# Design review: a minibinder for a Bacteroidota response regulator

The target was a response regulator transcription factor from Bacteroidota.

Target sequence: MKIRTVIVDDHRILRDGIKALIREMDGVELVGEASNGFELIPLLKGCNVDLILMDINMPKMNGIDATREALKICPSVKVIVLSMHDDVNYYDSMVQLGVDGFLLKESNYDELEKAIKSVFDGRPYFSQELLLKLLRSKKETSLIQITNREREVLQLICQGLSTTEIAEKLYLSVSTIEKHRAELLVKTNSPNSTALAVYAIKNNLVNL

Starting binder sequence: SEEPEEFAEYARERREEFYEEYGEEYEDDEQAFRILLTRFFLLIVQIFVNEFPDLDDETLYYYFERIQEIFFGQ

The two are predicted to dock like this:
């Protein structure tokens, strides 16, 4: 059985290059292509699609909106985002939508094949270069009211700092940091720091 | 302070704790569990980068692959 794949990208030359790579892959079949999200929708309704290679920046309907619509039509479809080196702004939105694959557009045959097969099998795949760029580019989101001090403590907990390191950085006593941690555990109904970190991620209280 | 190789065991322990904490809660919503696990993986990788700020990019890529295998390569 072949992985029925669609590519969505507004750059004809890049799209043609990826199509050529896919044609050489055992177990992967190109069943359609689109230059934007509006062209994608009829393809999803017209044939069985297992996986979408999705460009983030497209005219008319961007990759985030196209992914959202695709998942409404085909909730089981897998999506791999194709990104340029400098564009990591859509990452959190795509993770929240349930996208499991993240590649650079200049990925080679081996990386593209590995990502397609891994993501189809239900295993997330992140190119290492994109991971590093994402981690070096941070954005702040706040959805839940916690005090500014609690937010500072929470951010540092999620960055992996020990209680002592947090106390030193914020110029507070260790006992004061423990009090803030305890308040965060209570407010979030979290039994430990791992659960607290997960809550923070789930509710967009910290920058990754 | 710690060696990068020791971080692999830290990551494995945190993944096991995550499954113990949330595996049953999300038993009926596999997609939601995968999203949450993916976001937790990203937090662990962030902790690694923060703990070892002097590693070059090639070494970071090697450990990113290791941590990704720990979380998703089963």
């Amino acid at each position: 059985m072949k992985i029925r794949t669609v590519i969505v990208d507004d750059h004809r030359i890049l799209r043609d290059g990826i199509k050529a790579l896919i044609r050489e892959m055992d177990g992967v079949e190109l069943v359609g292509e689109a230059s934007n999200g509006f062209e994608l929708i009829p393809l999803l309704k017209g044939c069985n699609v297992d996986l979408i290679l999705m460009d983030i920046n497209m005219p008319k309907m961007n990759g985030i909106d196209a992914t959202r619509e695709a998942l409404k039509i085909c909730p089981s479809v897998k999506v791999i985002v194709l990104s340029m080196h400098d564009d990591v702004n859509y990452y959190d939105s795509m993770v929240q939508l349930g996208v499991d694959g993240f590649l650079l557009k200049e990925s080679n045959y081996d990386e593209l094949e590995k990502a397609i097969k891994s993501v189809f099998d239900g295993r997330p795949y992140f190119s290492q270069e994109l991971l590093l760029k994402l981690l070096r580019s941070k954005k702040e989101t706040s959805l839940i009211q916690i005090t500014n001090r609690e937010r500072e403590v929470l951010q540092l907990i999620c960055q992996g700092l020990s209680t002592t390191e947090i106390a030193e950085k914020l110029y507070l006593s260790v006992s004061t940091i423990e009090k803030h941690r305890a308040e965060l555990l209570v407010k979030t109904n979290s039994p430990n720091s791992t659960a607290l970190a997960v809550y923070a991620i789930k509710n967009n209280l910290v920058n990754l | 302070s710690e060696e990068p190789e020791e971080f692999a065991e830290y990551a494995r322990e945190r993944r096991e704790e995550f499954y113990e904490e949330y595996g049953e809660e999300y038993e009926d919503d596999e997609q939601a569990f995968r999203i949450l696990l993916t976001r937790f993986f990203l937090l662990i990788v962030q902790i690694f980068v923060n703990e070892f700020p002097d590693l070059d990019d090639e070494t970071l890529y090697y450990y990113f692959e290791r941590i990704q295998e720990i979380f998703f390569g089963q």

All structures and binding outcomes described here were computed, and none was measured.

## 1. Positions 18, 34, 35 and 41

The first variant changed the binder from F to M at position 18, R to T at 34, I to Y at 35 and F to T at 41. Predicted affinity fell, and the starting design remained the incumbent. Binder F18 had rested on target V198, I35 on G98 and F41 on F126 and L131, while R34 only grazed the target. The variant could not be placed reliably. Losing aromatic packing was a plausible cause, though no substitution was isolated.

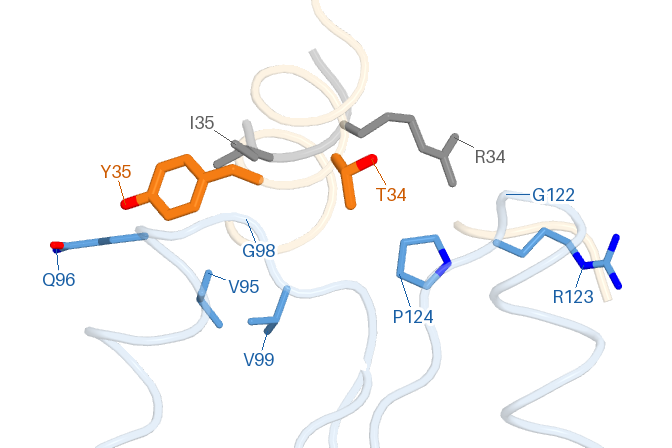
I to Y at position 35 and R to T at 34 near target G98, G122 and P124, with old side chains gray, new ones orange and target residues blue. Each close-up shows one of several predicted models, with close polar atoms joined by dashes; only those that persist from model to model count as bonds in the text.

## 2. Positions 43, 45, 46 and 60

Substituting L to I at position 43, V to A at 45, Q to S at 46 and L to Q at 60 gave a poorer predicted binder. In the incumbent, L43 lay against target C158, I201 and L208, while binder V45 and Q46 covered target L135, and binder L60 met target L132. No dependable complex emerged, perhaps because smaller or more polar side chains covered these leucines less well.

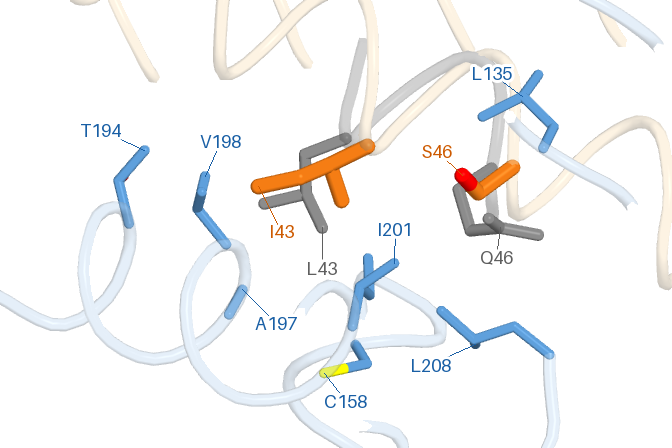
L to I at position 43 and Q to S at 46, with target L135, C158, I201 and L208.

## 3. Positions 31 and 72

With Q to K at position 31 and F to L at 72, the design ranked lower. Binder Q31 had only brushed target L97 and G98, whereas binder F72 lay on target P124. Aromatic rings pair well with proline, so losing the ring seemed the likelier cause, although the variant's placement was too uncertain to confirm this.

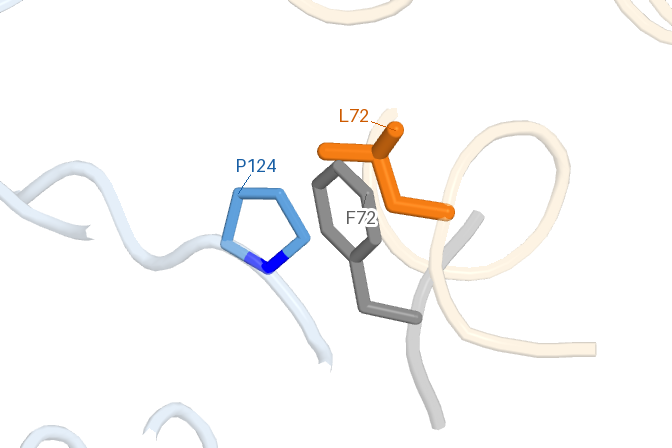
F to L at position 72 beside target P124.

## 4. Positions 40 and 57

Changing F to Y at position 40 and D to Q at 57 left predicted affinity about level, and the incumbent stayed. Binder Y40 kept target V198 but lost T194. Binder Q57 gave up the salt bridge to target R136 and most of the contact with L132, which suggested that this bridge was dispensable in the starting design.

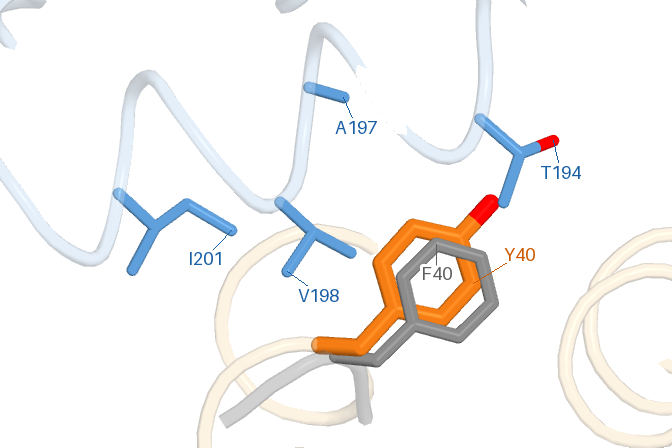
F to Y at position 40 near target T194 and V198.

## 5. Positions 47 and 64

This variant combined I to K at position 47 with F to M at 64. Predicted affinity rose, making it the incumbent. Binder I47 had touched target C158, Q159 and G160, but K47 found no lasting partner. Binder M64 retained target L131 and L132 while releasing Q128.

The binder also moved: its V49 reached target L132, and its E17, F18 and Y22 lost their respective contacts with target T194, V198 and A195. A flexible methionine may have settled better among the leucines, or the lysine may have encouraged the move.

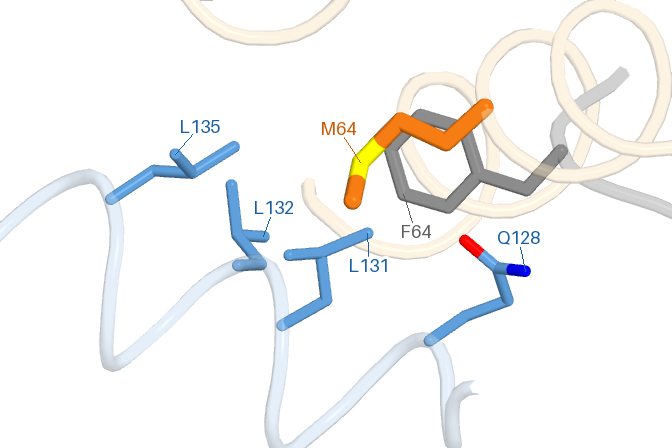
F to M at position 64 among target Q128, L131, L132 and L135.

## 6. Positions 8, 34, 42 and 64

The substitutions were A to L at position 8, R to Q at 34, L to F at 42 and M to R at 64. Predicted affinity fell sharply. In the shifted incumbent, R34 bonded to the backbone of target G98 and paired with D100, binder L42 met target Y91, and binder A8 had no regular partner. Removing that salt bridge, crowding Y91 or bringing a charge to target L131 and L132 could each have hurt, but no trustworthy placement was available to distinguish them.

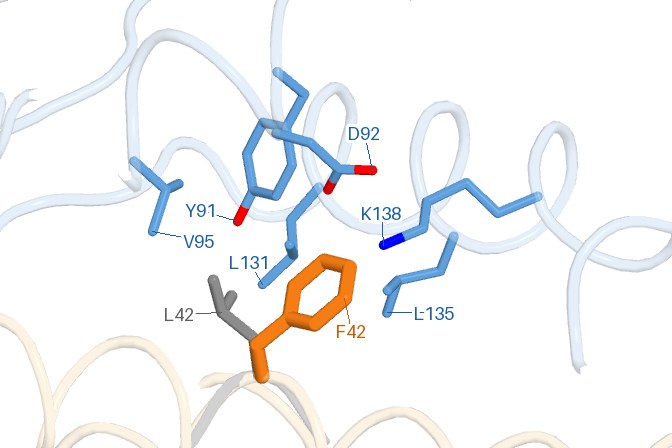
L to F at position 42, laid onto the incumbent's pose, near target Y91, V95, L131 and L135.

## 7. Positions 44 and 72

Pairing I to K at position 44 with F to W at 72 made the design far less likely to bind, by the model. Its position on the target was unresolved. Binder I44 had made no consistent target contact, so lysine may have disturbed the binder's own helix packing. Tryptophan may also have been too bulky where F72 had met target P124.

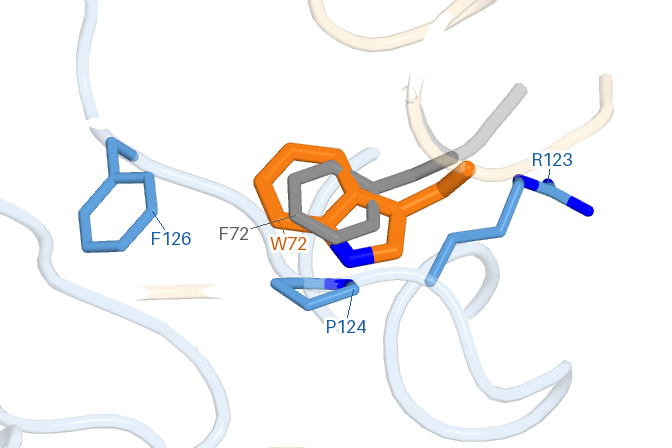
F to W at position 72 near target R123, P124 and F126.

## 8. Positions 26, 39 and 73

A variant with Y to E at position 26, R to Q at 39 and G to A at 73 ranked about the same and was not kept. Binder position 26 remained without a stable partner, and position 73 still skimmed target R123. Binder Q39 touched target Q96 more lightly than arginine had, while a shift brought binder V45 onto target L131. These small changes may have offset each other.

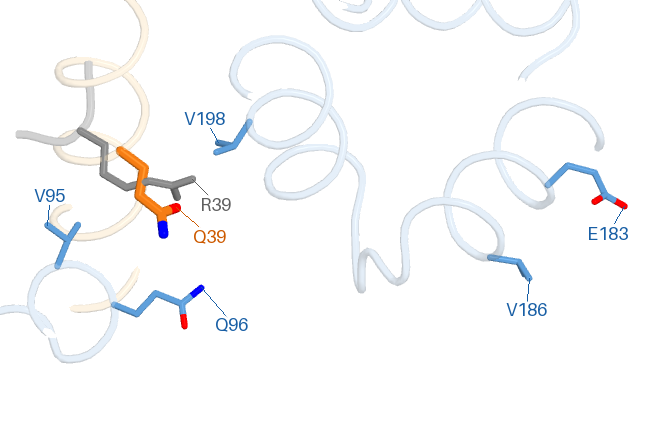
R to Q at position 39 near target V95 and Q96.

## 9. Positions 17 and 57

After E to N at position 17 and D to S at 57, predicted affinity fell. Binder E17 had no persistent contact, while D57 lay on target L132 and formed a salt bridge with R136. The variant yielded no reliable complex. Since variant 4 had lost that bridge without penalty, its loss alone was an incomplete explanation; the lower helix propensity of serine and asparagine may have contributed.

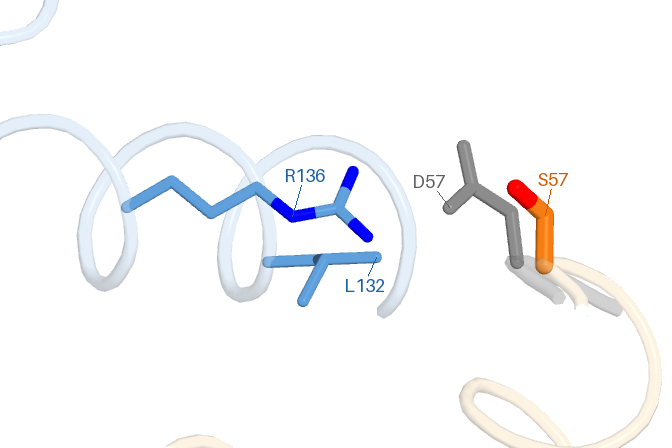
D to S at position 57, laid onto the incumbent's pose, with target L132 and R136.

## 10. Positions 10, 44, 45 and 49

This variant carried Y to L at position 10, I to N at 44, V to F at 45 and V to W at 49. It was a much poorer predicted binder, with no credible docking arrangement. Binder V45 and V49 had fitted against target L135 and L132, where large rings may have lacked room. Binder Y10 and I44 had no sustained target contacts, so any harm there probably came through the fold.

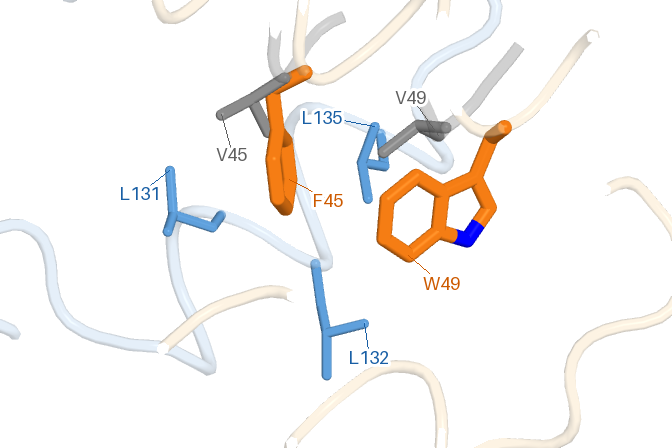
V to F at position 45 and V to W at 49, with target L131, L132 and L135.

## 11. Positions 21 and 72

Substituting E to D at position 21 and F to Y at 72 made little difference to predicted affinity, so the incumbent stood. Binder position 21 stayed clear of the interface, and Y72 preserved the contact with target P124, consistent with a six-membered ring suiting that spot. Binder R39 gained a hydrogen bond to the backbone of target Q96, while binder Q68 lost its bond to that of target F126.

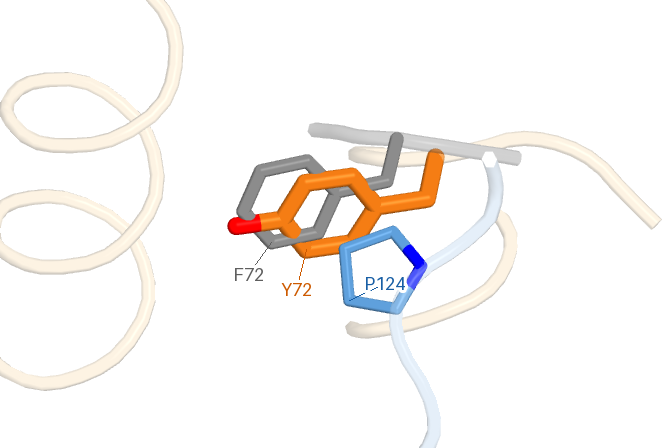
F to Y at position 72 beside target P124.

## 12. Positions 34, 40 and 72

The combination of R to P at position 34, F to Y at 40 and F to L at 72 ranked lower. The model could not settle on a complex. Proline could not reproduce the bonds from binder R34 to target G98 and D100, and it may have distorted the helix. Leucine again removed the ring facing target P124. Binder F40 had no enduring contact by then, making it a less likely cause.

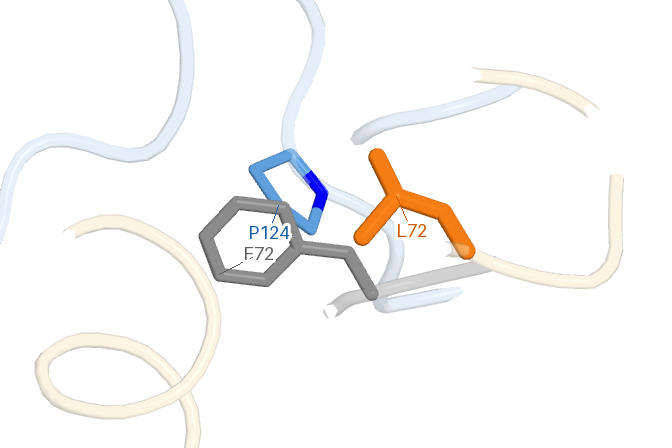
F to L at position 72, shown with target P124.

## 13. Positions 34 and 39

Changing R to K at position 34 and R to E at 39 produced a better predicted binder, which became the incumbent. The pose moved, and binder K34 kept both the backbone hydrogen bond to target G98 and the salt bridge to D100 while nestling closer against G98. Binder E39 hydrogen-bonded to target Q96, on which arginine had simply rested. Either adjustment could have supplied the gain.

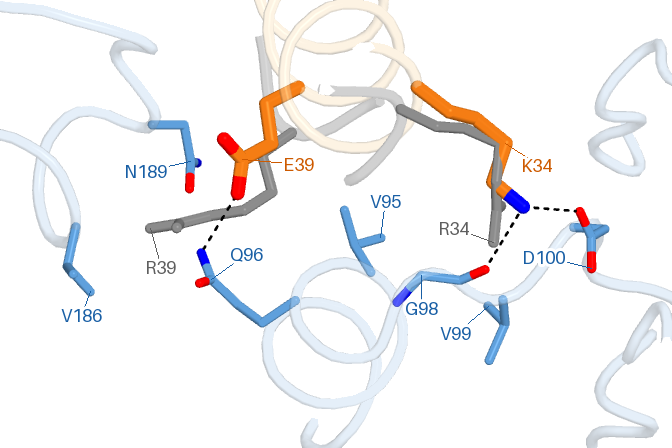
R to E at position 39 and R to K at 34, with target Q96, G98 and D100.

## 14. Positions 38, 39, 64 and 65

The substitutions were T to I at position 38, E to R at 39, M to Q at 64 and E to D at 65. The ranking was essentially unchanged, and none was carried forward. Binder I38 added target V95 and P124 to its contact with F126. However, binder R39 lost the hydrogen bond to target Q96, and binder D65 lost the salt bridge to target K114. Binder Q64 traded packing against target L131 and L132 for hydrogen bonds to Q128. Gains and losses may have cancelled.

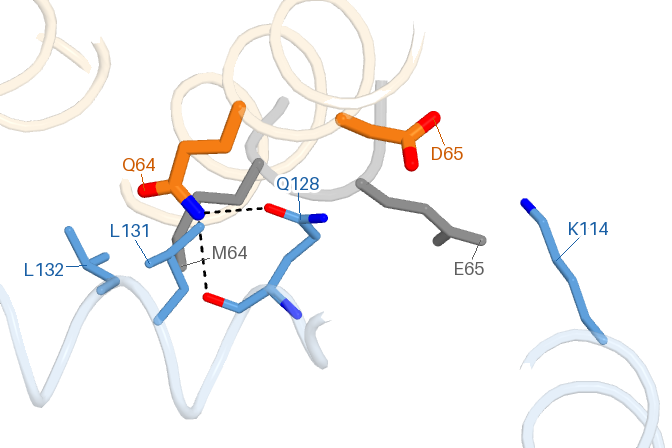
M to Q at position 64 and E to D at 65, with target K114, Q128, L131 and L132.

## 15. Positions 22, 31 and 53

With Y to F at position 22, Q to R at 31 and P to E at 53, the design ranked higher and replaced the incumbent. Binder R31 reached target L71, whereas glutamine had only grazed G98. The binder shifted, and its Q46 gained a hydrogen bond to the backbone of target L135. Neither F22 nor E53 held a target contact at this stage, so contacts did not explain any part they played.

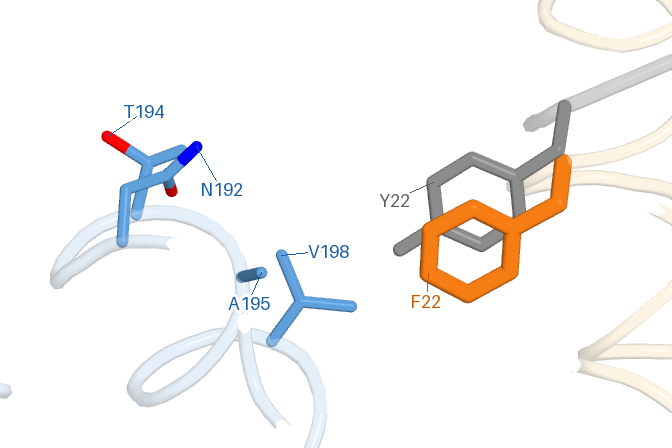
Y to F at position 22, with target N192, T194, A195 and V198.

## 16. Positions 38 and 45

This variant joined T to I at position 38 with V to T at 45. Predicted affinity rose, and both were kept. As in variant 14, binder I38 spanned target V95, P124 and F126, where threonine had met only F126. Binder T45, similar in shape to valine, stayed on target L135. Fuller hydrophobic coverage by isoleucine was the likelier explanation, though it was never tested alone.

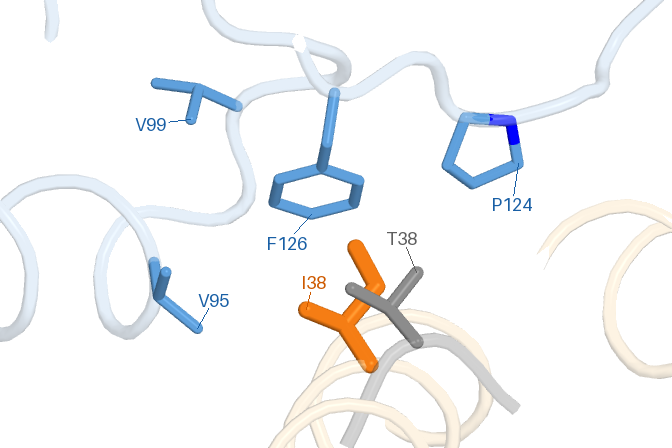
T to I at position 38 among target V95, V99, P124 and F126.

## 17. Positions 41, 42, 46 and 61

Substituting F to Y at position 41, L to I at 42, Q to A at 46 and Y to L at 61 made the design more likely to bind, by the model, and it became the incumbent. Binder Y41 kept target F126 and L131 and added a hydrogen bond to Q128. Binder I42 reached target L131 as well as Y91. Binder A46 lost its hydrogen bond to target L135 but still touched it, and binder L61 preserved the contacts with target Q128, E129 and L132. Binder T45 and M64 also gained target L131 and Q128, respectively, suggesting a closer fit overall.

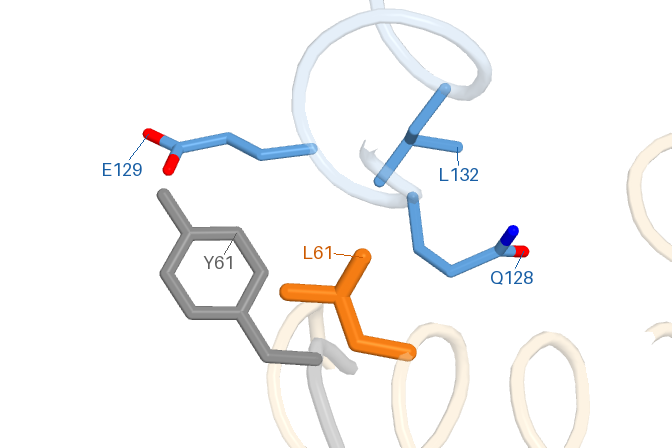
Y to L at position 61 beside target Q128, E129 and L132.

## The resulting design and the target's preferences

Variant 17 was the best overall and ranked far higher than the start. It accumulated the substitutions of variants 5, 13, 15, 16 and 17.

Final binder sequence: SEEPEEFAEYARERREEFYEEFGEEYEDDERAFKILLIEFYILITAKFVNEFEDLDDETLLYYMERIQEIFFGQ

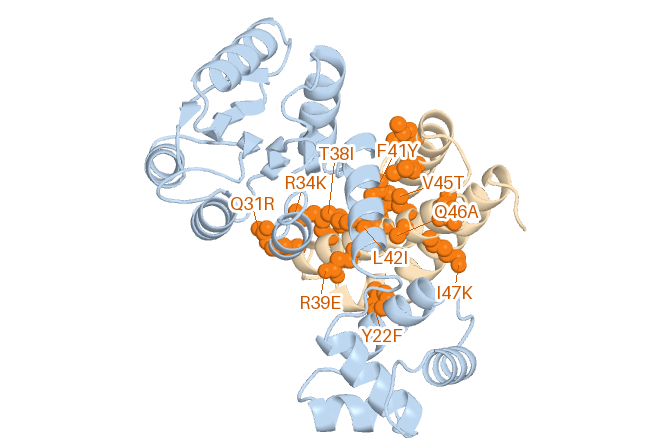
The final complex, with the target pale blue, the binder pale orange and side chains that differed from the start as orange spheres.

The predictions favored close hydrophobic coverage of target Y91, V95, P124, F126, L131, L132 and L135 by the binder's second and third helices. The preferred binder residues were isoleucine at 38 and 42, tyrosine at 41, compact side chains at 45, 46 and 49, leucine at 61, methionine at 64, and phenylalanine or tyrosine at 72. Because substitutions always came in groups, each preference remained an inference.

Around that core, the predictions favored a positive residue at binder position 34 for target G98 and D100. Binder D57 and E65 paired with target R136 and K114, and binder Q68 bonded to the backbone of target F126, although each link was lost in some variant that ranked level. In the final model, binder E39 and E53 also paired with target K179 and K139, with E39 close to the like charge of target E183. Binder F22, L36, F40, L43 and I44 lay along the target helix from E178 to K187, contacts that no single substitution accounted for.

The predictions favored avoiding the features seen in lower-ranked variants: large rings at binder positions 42, 45 and 49, polar residues at 44, arginine at 64, leucine or tryptophan at 72, and loss of either the ring at 41 or the positive charge at 34.